# Fitting a minibinder to ribosomal protein L7Ae

A tyrosine on a helix was the landmark of this site on the clostridial 50S ribosomal protein L7Ae. Beside it lay a methionine, and nearby a glycine-containing loop offered its backbone for hydrogen bonding.

Target sequence: MGRPEKNNFSILGLCMRAGKLVTGAQAVEKSIKHGEGVLALIDAAASDGTKKAIHDACEYMQIEYAVLPEGALSRETGKANRMAAAVTDASFAKAIKKCLEQTKQSDTIEGCI

Starting binder, 89 residues: GPSPEDRELLELLRAAARQVRRRGASAARRIFRNALRRRSGAFSSGMRELFARFDAVLARKGRPGREDPRILRELRRILREMRALLRRQ

Predicted structure:
């Protein structure tokens, strides 16, 4: 059985298994502010407080961020209720940005990469 | 002792230095310059000299992820001097 996937974020699971993905809103904010995170990912369903905290940390550290479709982060990491992630590796960040650029061609992504 | 605002600035500059190996010196330089633009108020001539040295180290050309380890050592040295200067004020 084959299903076409509009948004394929399986790279997020690979990133996590490689130890290069921080998840959880508080851990993500800390990672960015300490200079470890290089790309932030925010679930579309995240609370306004979470979105603002991570956006402000990204502005402070001049980090790019992207909004993921609701549930994508939790699905691809296998961890429930994950509203935010930070990528801490430049190579994974480049690959994830490429994935987001493909999604951008079909949908608008807030916070421009 | 240093103000909370000064402590926050030093932590941000330490975080900027960490980004040299991740995103390169030019990214760290953008973080540094943005941090200074957001600060109101005057700095002492000693602090301004240290900021100029920090900026100059980050202005050196290099490949992202292949930065000379001496850049990081020099940035850390400047940060220690900034902290020492702020404690004396």
């Amino acid at each position: 059985m084959g299903r076409p996937e509009k948004n394929n974020f399986s790279i997020l699971g690979l990133c996590m298994r490689a130890g290069k993905l921080v998840t959880g809103a508080q851990a993500v904010e800390k990672s960015i502010k300490h200079g470890e995170g290089v790309l932030a990912l925010i679930d579309a369903a995240a609370s306004d407080g979470t979105k603002k905290a991570i956006h402000d940390a990204c502005e402070y550290m001049q980090i790019e961020y992207a909004v993921l479709p609701e549930g994508a982060l939790s699905r691809e990491t296998g961890k429930a209720n994950r509203m935010a992630a930070a990528v801490t590796d430049a190579s994974f960040a480049k690959a994830i940005k490429k994935c987001l650029e493909q999604t951008k061609q079909s949908d608008t992504i807030e916070g421009c990469i | 002792g240093p103000s909370p605002e000064d402590r926050e600035l030093l932590e941000l500059l330490r975080a900027a230095a960490r980004q040299v190996r991740r995103r390169g010196a030019s990214a760290a330089r953008r973080i540094f310059r943005n941090a200074l633009r957001r600060r109101s108020g005057a700095f002492s001539s000693g602090m301004r000299e240290l900021f100029a040295r920090f900026d100059a180290v980050l202005a050196r050309k290099g490949r992202p992820g292949r930065e000379d380890p001496r850049i990081l050592r020099e940035l850390r040295r400047i940060l220690r001097e900034m902290r020492a200067l702020l404690r004396r004020q």

Nothing was measured experimentally; all structures and binding effects were computational predictions.

On binder helix 1, Glu8 and Leu12 met target Tyr60, while Ala15 sat against target His34 and Met61. Further along, Arg18, Gln19 and Arg22 hydrogen-bonded to the target backbone from His34 to Gly37, and Arg23 to that of Met61 and Gln62. Helix 2 contributed Ile31 and Asn34. Each round mutated the baseline, the best binder up to that point.

## Round 1: Gly46Arg

Gly46Arg made predicted binding weaker. The glycine, in helix 3, had no steady target contact, and the mutant could not be placed reliably, so the contacts offered no explanation.

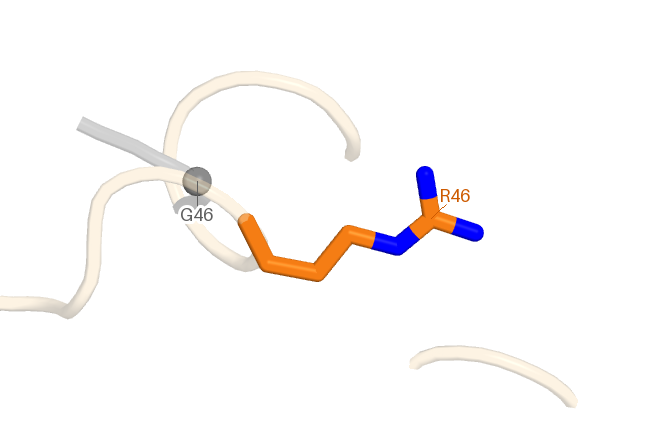
Gly46Arg, with old in gray and new in orange; target residues, blue in other close-ups, were too distant to draw. Throughout, dashed lines are the polar contacts of just the one model drawn; the description keeps to bonds found in a majority of the models.

## Round 2: Arg22Val/Arg23Gln/Arg30Met

With Arg22Val/Arg23Gln/Arg30Met, predicted binding was much weaker. Arg22 and Arg23 had both bonded to target backbone and leaned on target Val38, while Arg30 only grazed Gln62. No dependable complex emerged, perhaps because the shorter replacements could not keep those bonds.

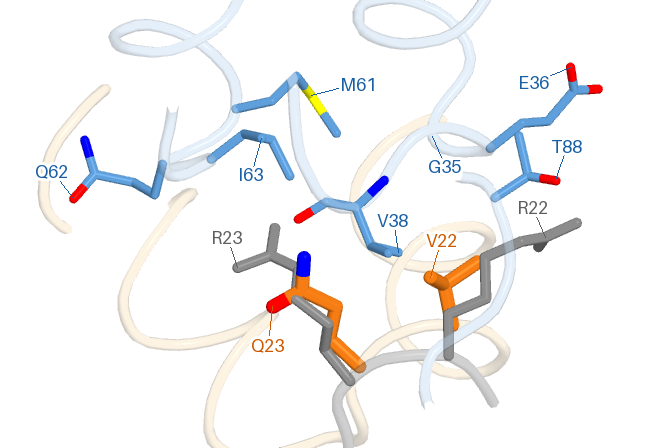
Arg22Val/Arg23Gln overlaid on the earlier pose, near target Glu36, Val38, Met61 and Gln62.

## Round 3: Arg18Gln/Gln19His/Arg22Lys

Arg18Gln/Gln19His/Arg22Lys gave far weaker predicted binding. The original trio had held the target backbone from His34 to Gly37, and the mutant's placement was uncertain. All three replacements could donate hydrogen bonds, suggesting that reach and geometry mattered beyond polarity.

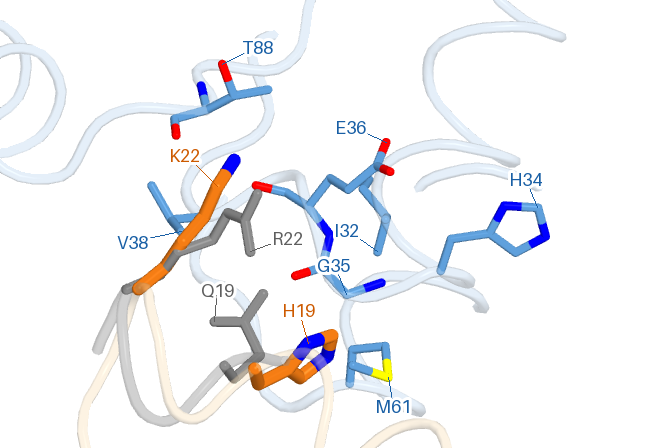
Gln19His/Arg22Lys superposed on the earlier pose, beside target His34, Gly35 and Glu36.

## Round 4: Gln19Asn/Arg30Leu/Asn34Tyr

After Gln19Asn/Arg30Leu/Asn34Tyr, predicted binding was weaker. Asn19, one methylene shorter than glutamine, still touched target Gly35 but lost the backbone bonds to it and Gly37. Leu30 rested on target Met61 and Gln62, and Tyr34 on Lys33, Tyr60 and Met61.

The binder shifted, gaining a salt bridge from Arg18 to target Glu36 while Glu8 and Leu12 let go of Tyr60. The new contacts apparently did not repay the losses.

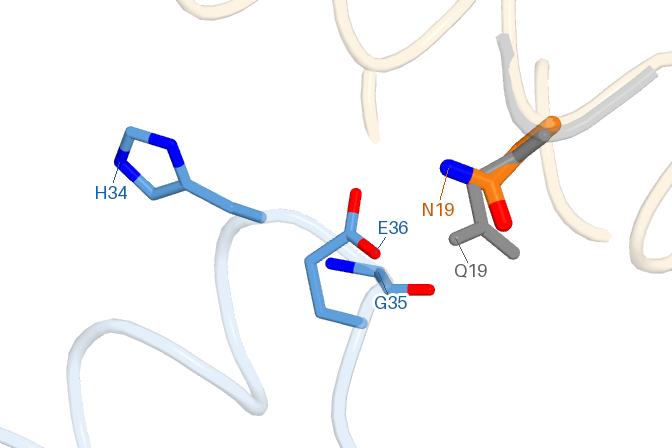
Gln19Asn near target His34, Gly35 and Glu36, with the old binder laid onto the new pose.

## Round 5: Arg22Asn

Arg22Asn alone left predicted binding weaker. Arginine had lain across target Glu36 and Val38 and bonded to the Glu36 backbone. A short polar side chain probably covered that patch poorly, though there was no trustworthy model to confirm it.

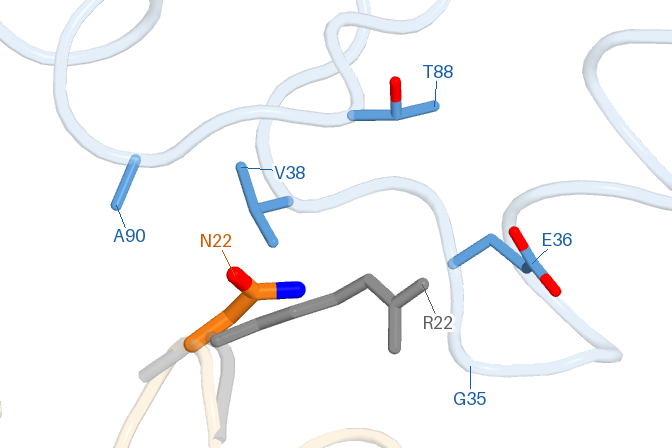
Arg22Asn beside target Gly35, Glu36 and Val38.

## Round 6: Leu12Asp/Arg22Leu/Ser26Ala

Leu12Asp/Arg22Leu/Ser26Ala produced stronger predicted binding and became the baseline. Asp12 stayed against target Tyr60 and added a hydrogen bond, a natural pairing of carboxylate and phenol. Leu22 gave up arginine's backbone bond but still covered target Glu36 and Val38, suggesting that nonpolar contact could suffice there.

Ala26, like the serine, made no steady contact. Elsewhere, binder Arg38 gained a hydrogen bond to Tyr60, and Ile31 lost touch with target Gln62. No single mutation could be credited.

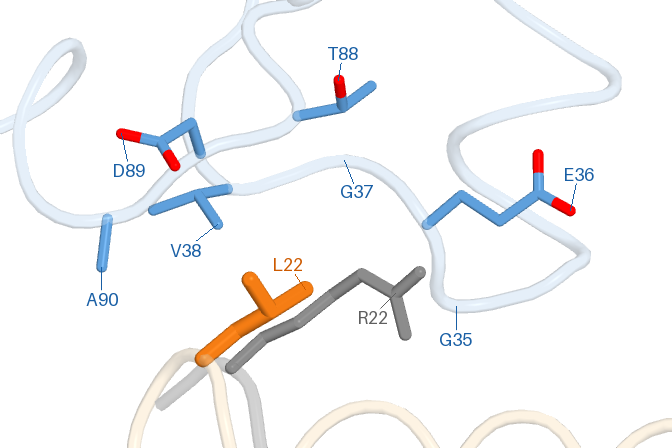
Arg22Leu with target Glu36, Val38 and Thr88.

## Round 7: Asp12Phe/Gln19Met/Leu22Phe

For Asp12Phe/Gln19Met/Leu22Phe, predicted binding was much weaker. The binder found no convincing position. Phe12 and Met19 could not reproduce the hydrogen bonds to target Tyr60, Gly35 and Gly37, a plausible cost, while the effect of enlarging Leu22 remained unresolved.

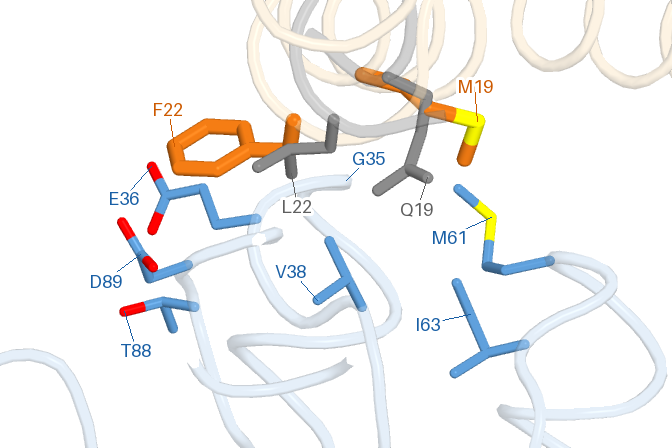
Gln19Met/Leu22Phe near target Gly35, Glu36, Val38 and Met61.

## Round 8: Gln19Lys

Gln19Lys by itself made predicted binding far weaker. Glutamine's amide, able both to donate and to accept, had bonded to the backbone of target Gly35 and Gly37. Lysine, longer and only a donor, presumably could not match it, although its own contacts were uncertain.

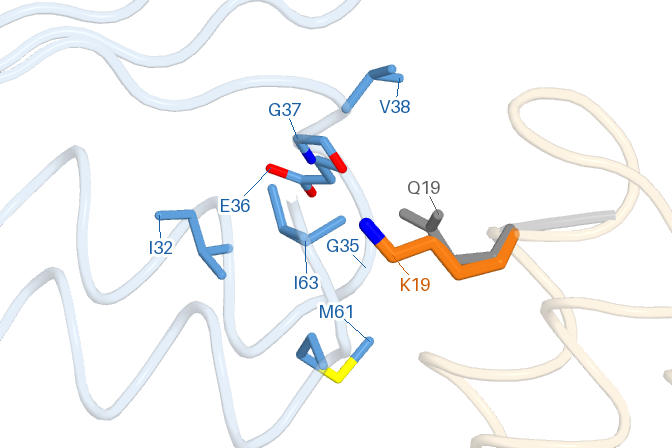
Gln19Lys laid onto the earlier pose, by target Gly35, Glu36 and Gly37.

## Round 9: Glu8Arg/Arg23Lys/Arg38Gln

Glu8Arg/Arg23Lys/Arg38Gln led to much weaker predicted binding, with no reliable arrangement. In the baseline, Glu8 only brushed target Tyr60, Arg38 hydrogen-bonded to it, and Arg23 held the Met61 and Gln62 backbone. Losing either arginine could have mattered.

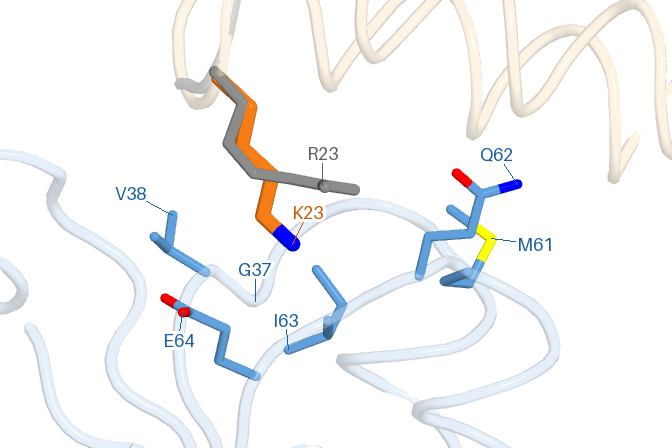
Arg23Lys overlaid on the earlier pose, with target Met61, Gln62 and Ile63.

## Round 10: Ala35Gln

With Ala35Gln, predicted binding was stronger, and the mutation was carried forward. Alanine had made no steady contact from helix 2, whereas the longer glutamine reached target Tyr60. Binder Asn34 gained a bond to the Tyr60 backbone and Ile31 regained target Gln62, although Arg38 lost its Tyr60 hydrogen bond. Helix 2 seemed to sit better around the tyrosine.

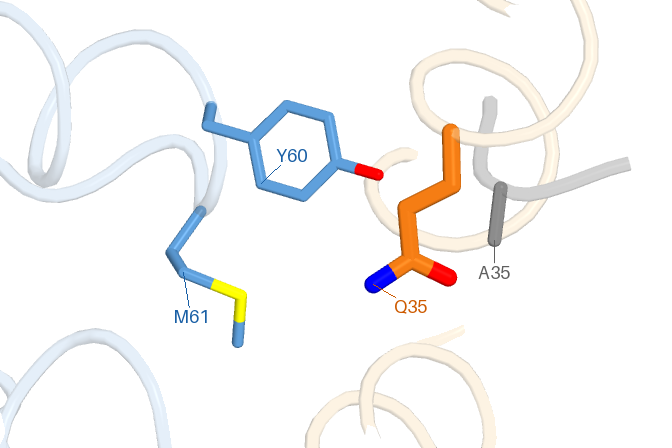
Ala35Gln beside target Tyr60 and Met61.

## Round 11: Ala15Gly/Leu22Ile/Asn34Glu

Ala15Gly/Leu22Ile/Asn34Glu left predicted binding far weaker and the complex poorly defined. Glycine removed the methyl lying against target His34 and Met61, isoleucine changed the branching beside target Val38, and glutamate replaced the amide bonded to the Tyr60 backbone. Any of these might have contributed.

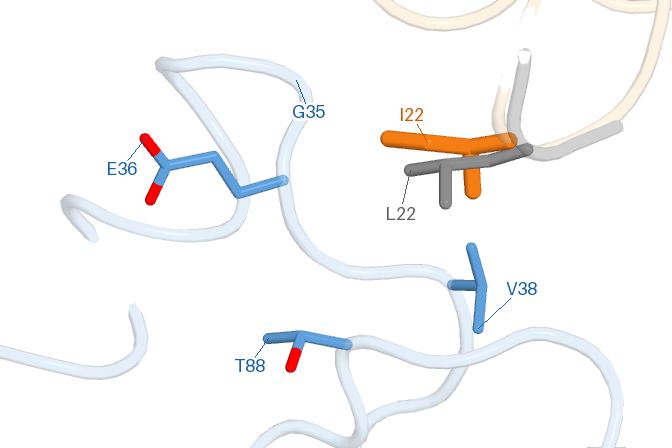
Leu22Ile superposed on the earlier pose, near target Glu36 and Val38.

## Round 12: Ala16Val/Gln35Ala/Leu85Phe

Following Ala16Val/Gln35Ala/Leu85Phe, predicted binding was weaker. Val16 lost alanine's marginal contact with target Met61, and position 85 in helix 4 stayed out of the interface. Reverting Gln35 removed its contact with target Tyr60, the likeliest cause given round 10.

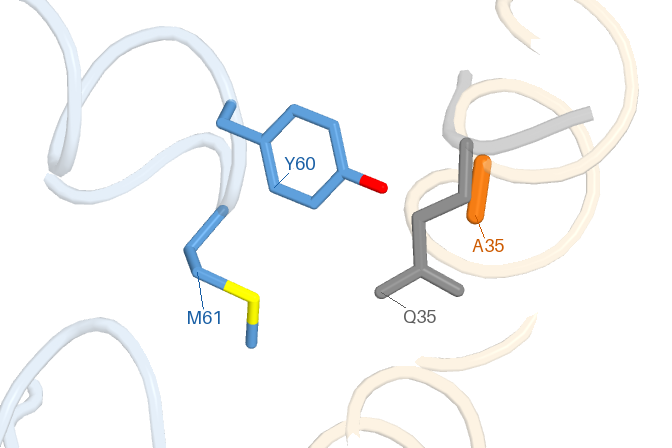
Gln35Ala with target Tyr60 and Met61.

## Round 13: Ser3Ala/Arg38His/Arg39His

Ser3Ala/Arg38His/Arg39His gave stronger predicted binding and a new baseline. His38 stayed against target Tyr60 but lacked the salt bridge that Arg38 had by then formed with target Glu59. Binder Asn34 added a bond to the Glu59 backbone.

In the binder's loops, position 39 lost a glancing contact with Tyr60, and position 3 had no steady contact before or after. The histidine ring or the extra backbone bond may have helped, but the mutations were not tested separately.

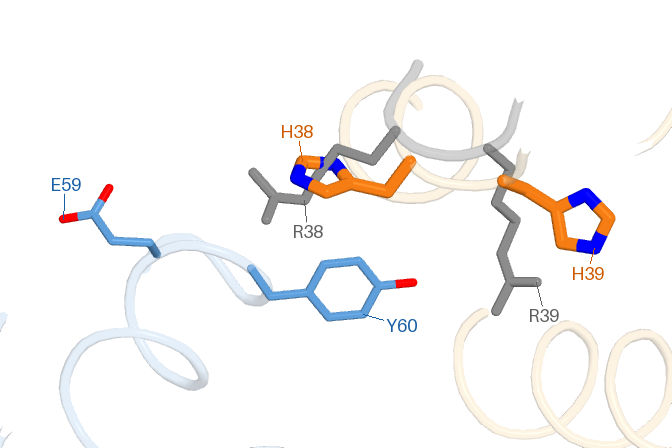
Arg38His/Arg39His next to target Glu59 and Tyr60.

## Round 14: Leu22Phe/Arg23Asp/Ile31Tyr

With Leu22Phe/Arg23Asp/Ile31Tyr, predicted binding became much weaker. No credible pose remained. Aspartate could not donate Arg23's hydrogen bonds, and the aromatic rings may have fitted poorly where Leu22 had met target Val38 and Ile31 had met target Met61 and Gln62.

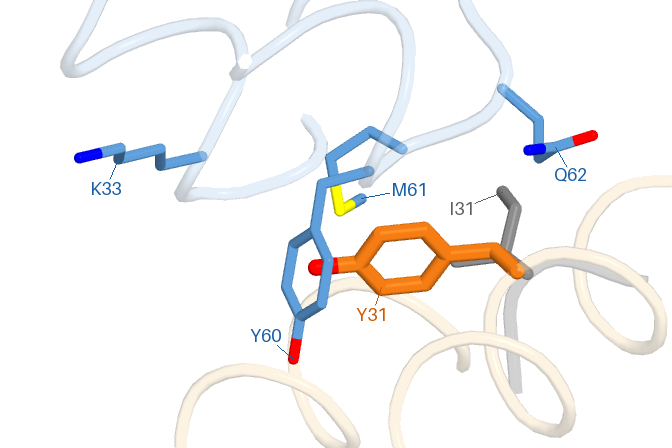
Ile31Tyr laid onto the earlier pose, among target Lys33, Tyr60, Met61 and Gln62.

## Round 15: Ala15Leu/Ala16Glu/Arg23Thr

Ala15Leu/Ala16Glu/Arg23Thr resulted in far weaker predicted binding. Two alanines near target Met61 gave way to bulk and charge, and threonine was probably too short for Arg23's backbone bonds. The model was too uncertain to distinguish these effects.

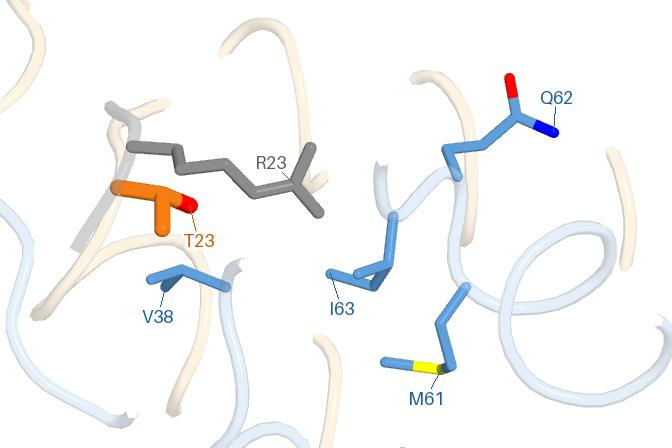
Arg23Thr overlaid on the earlier pose, by target Val38, Met61 and Gln62.

## Round 16: Asp12Ala/Leu22Arg/Phe51Ile

For Asp12Ala/Leu22Arg/Phe51Ile, predicted binding was much weaker, with the binder's placement in doubt. Ala12 lacked the carboxylate that had bonded to target Tyr60, and Arg22 undid another round 6 mutation. Phe51, in helix 3, had no steady target contact, so any effect there was presumably indirect.

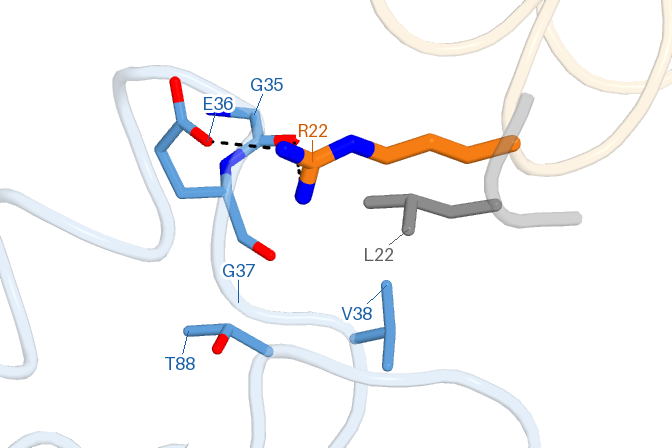
Leu22Arg near target Glu36, Gly37 and Val38.

## Round 17: Arg23Lys

On its own, Arg23Lys made predicted binding far weaker. Lysine kept the charge, the contact with target Val38 and the Gln62 backbone bond, but lost the bond to Met61. Arginine's broad guanidinium group appeared necessary to span both, which could also account for round 9.

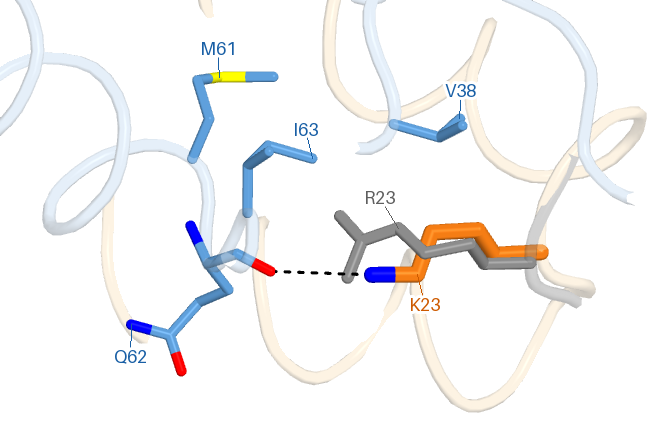
Arg23Lys with target Val38, Met61, Gln62 and Ile63.

## Round 18: Ala15Lys

After Ala15Lys, predicted binding was much weaker. Alanine's methyl had nestled against target His34 and Met61, where a long charged side chain probably had no room. The mutant could not be positioned with confidence.

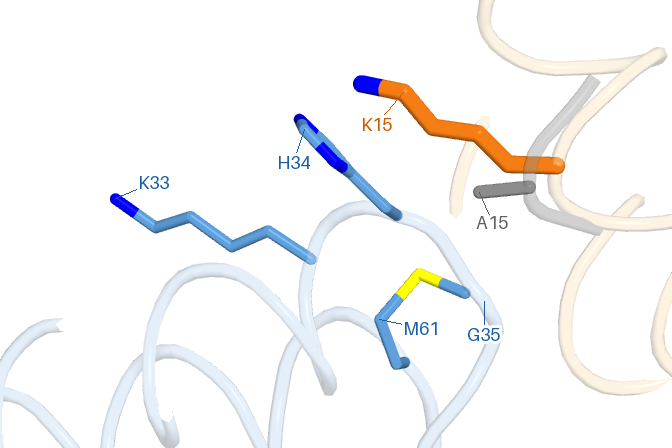
Ala15Lys beside target Lys33, His34, Gly35 and Met61.

## Round 19: Ala15Lys/Gln19Leu/Leu22Ile

Ala15Lys/Gln19Leu/Leu22Ile gave far weaker predicted binding and no clear binding mode. Lys15 had already been costly alone, and Leu19 lacked the amide for target Gly35 and Gly37, so little could be concluded about Ile22.

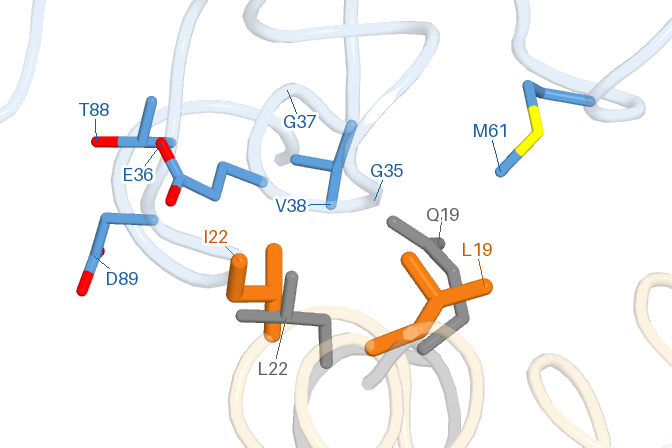
Gln19Leu/Leu22Ile near target Gly35, Glu36, Gly37 and Val38.

## The final design

The round 13 design was the best overall, with much stronger predicted binding than the start and a confidently modelled interface. It carried Ser3Ala/Leu12Asp/Arg22Leu/Ser26Ala/Ala35Gln/Arg38His/Arg39His.

Final sequence: GPAPEDRELLEDLRAAARQVRLRGAAAARRIFRNQLRHHSGAFSSGMRELFARFDAVLARKGRPGREDPRILRELRRILREMRALLRRQ

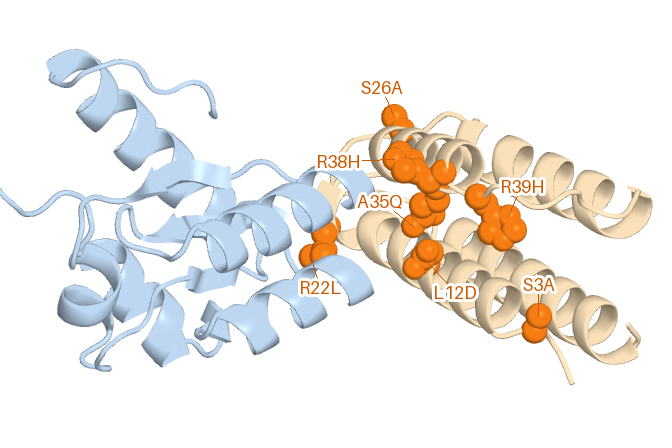
The final complex, with the target pale blue, the binder pale orange and side chains differing from the start as orange spheres.

## What this target wanted

The predictions favored precise hydrogen bonds from helix 1 to the target backbone: Gln19 to Gly35 and Gly37, and Arg23 to Met61 and Gln62. Arg18 added one to His34 but was never tested alone. They also favored a small alanine at binder position 15, against target His34 and Met61. Leucine at 22 covered target Glu36 and Val38, though its advantage was seen only in combination.

Around target Tyr60, the favored binder offered Asp12 as a hydrogen-bond partner and Gln35 and His38 for packing, with Asn34 bonding to the backbone and Ile31 resting on neighboring Met61 and Gln62. Of these, only Gln35 had its benefit isolated.

The clearest things to avoid were lysine at binder positions 15, 19 or 23, asparagine at 22 and, for unexplained reasons, arginine at 46. Neither conserved charge nor added hydrophobic bulk preserved predicted binding when Gln19 or Arg23 was replaced.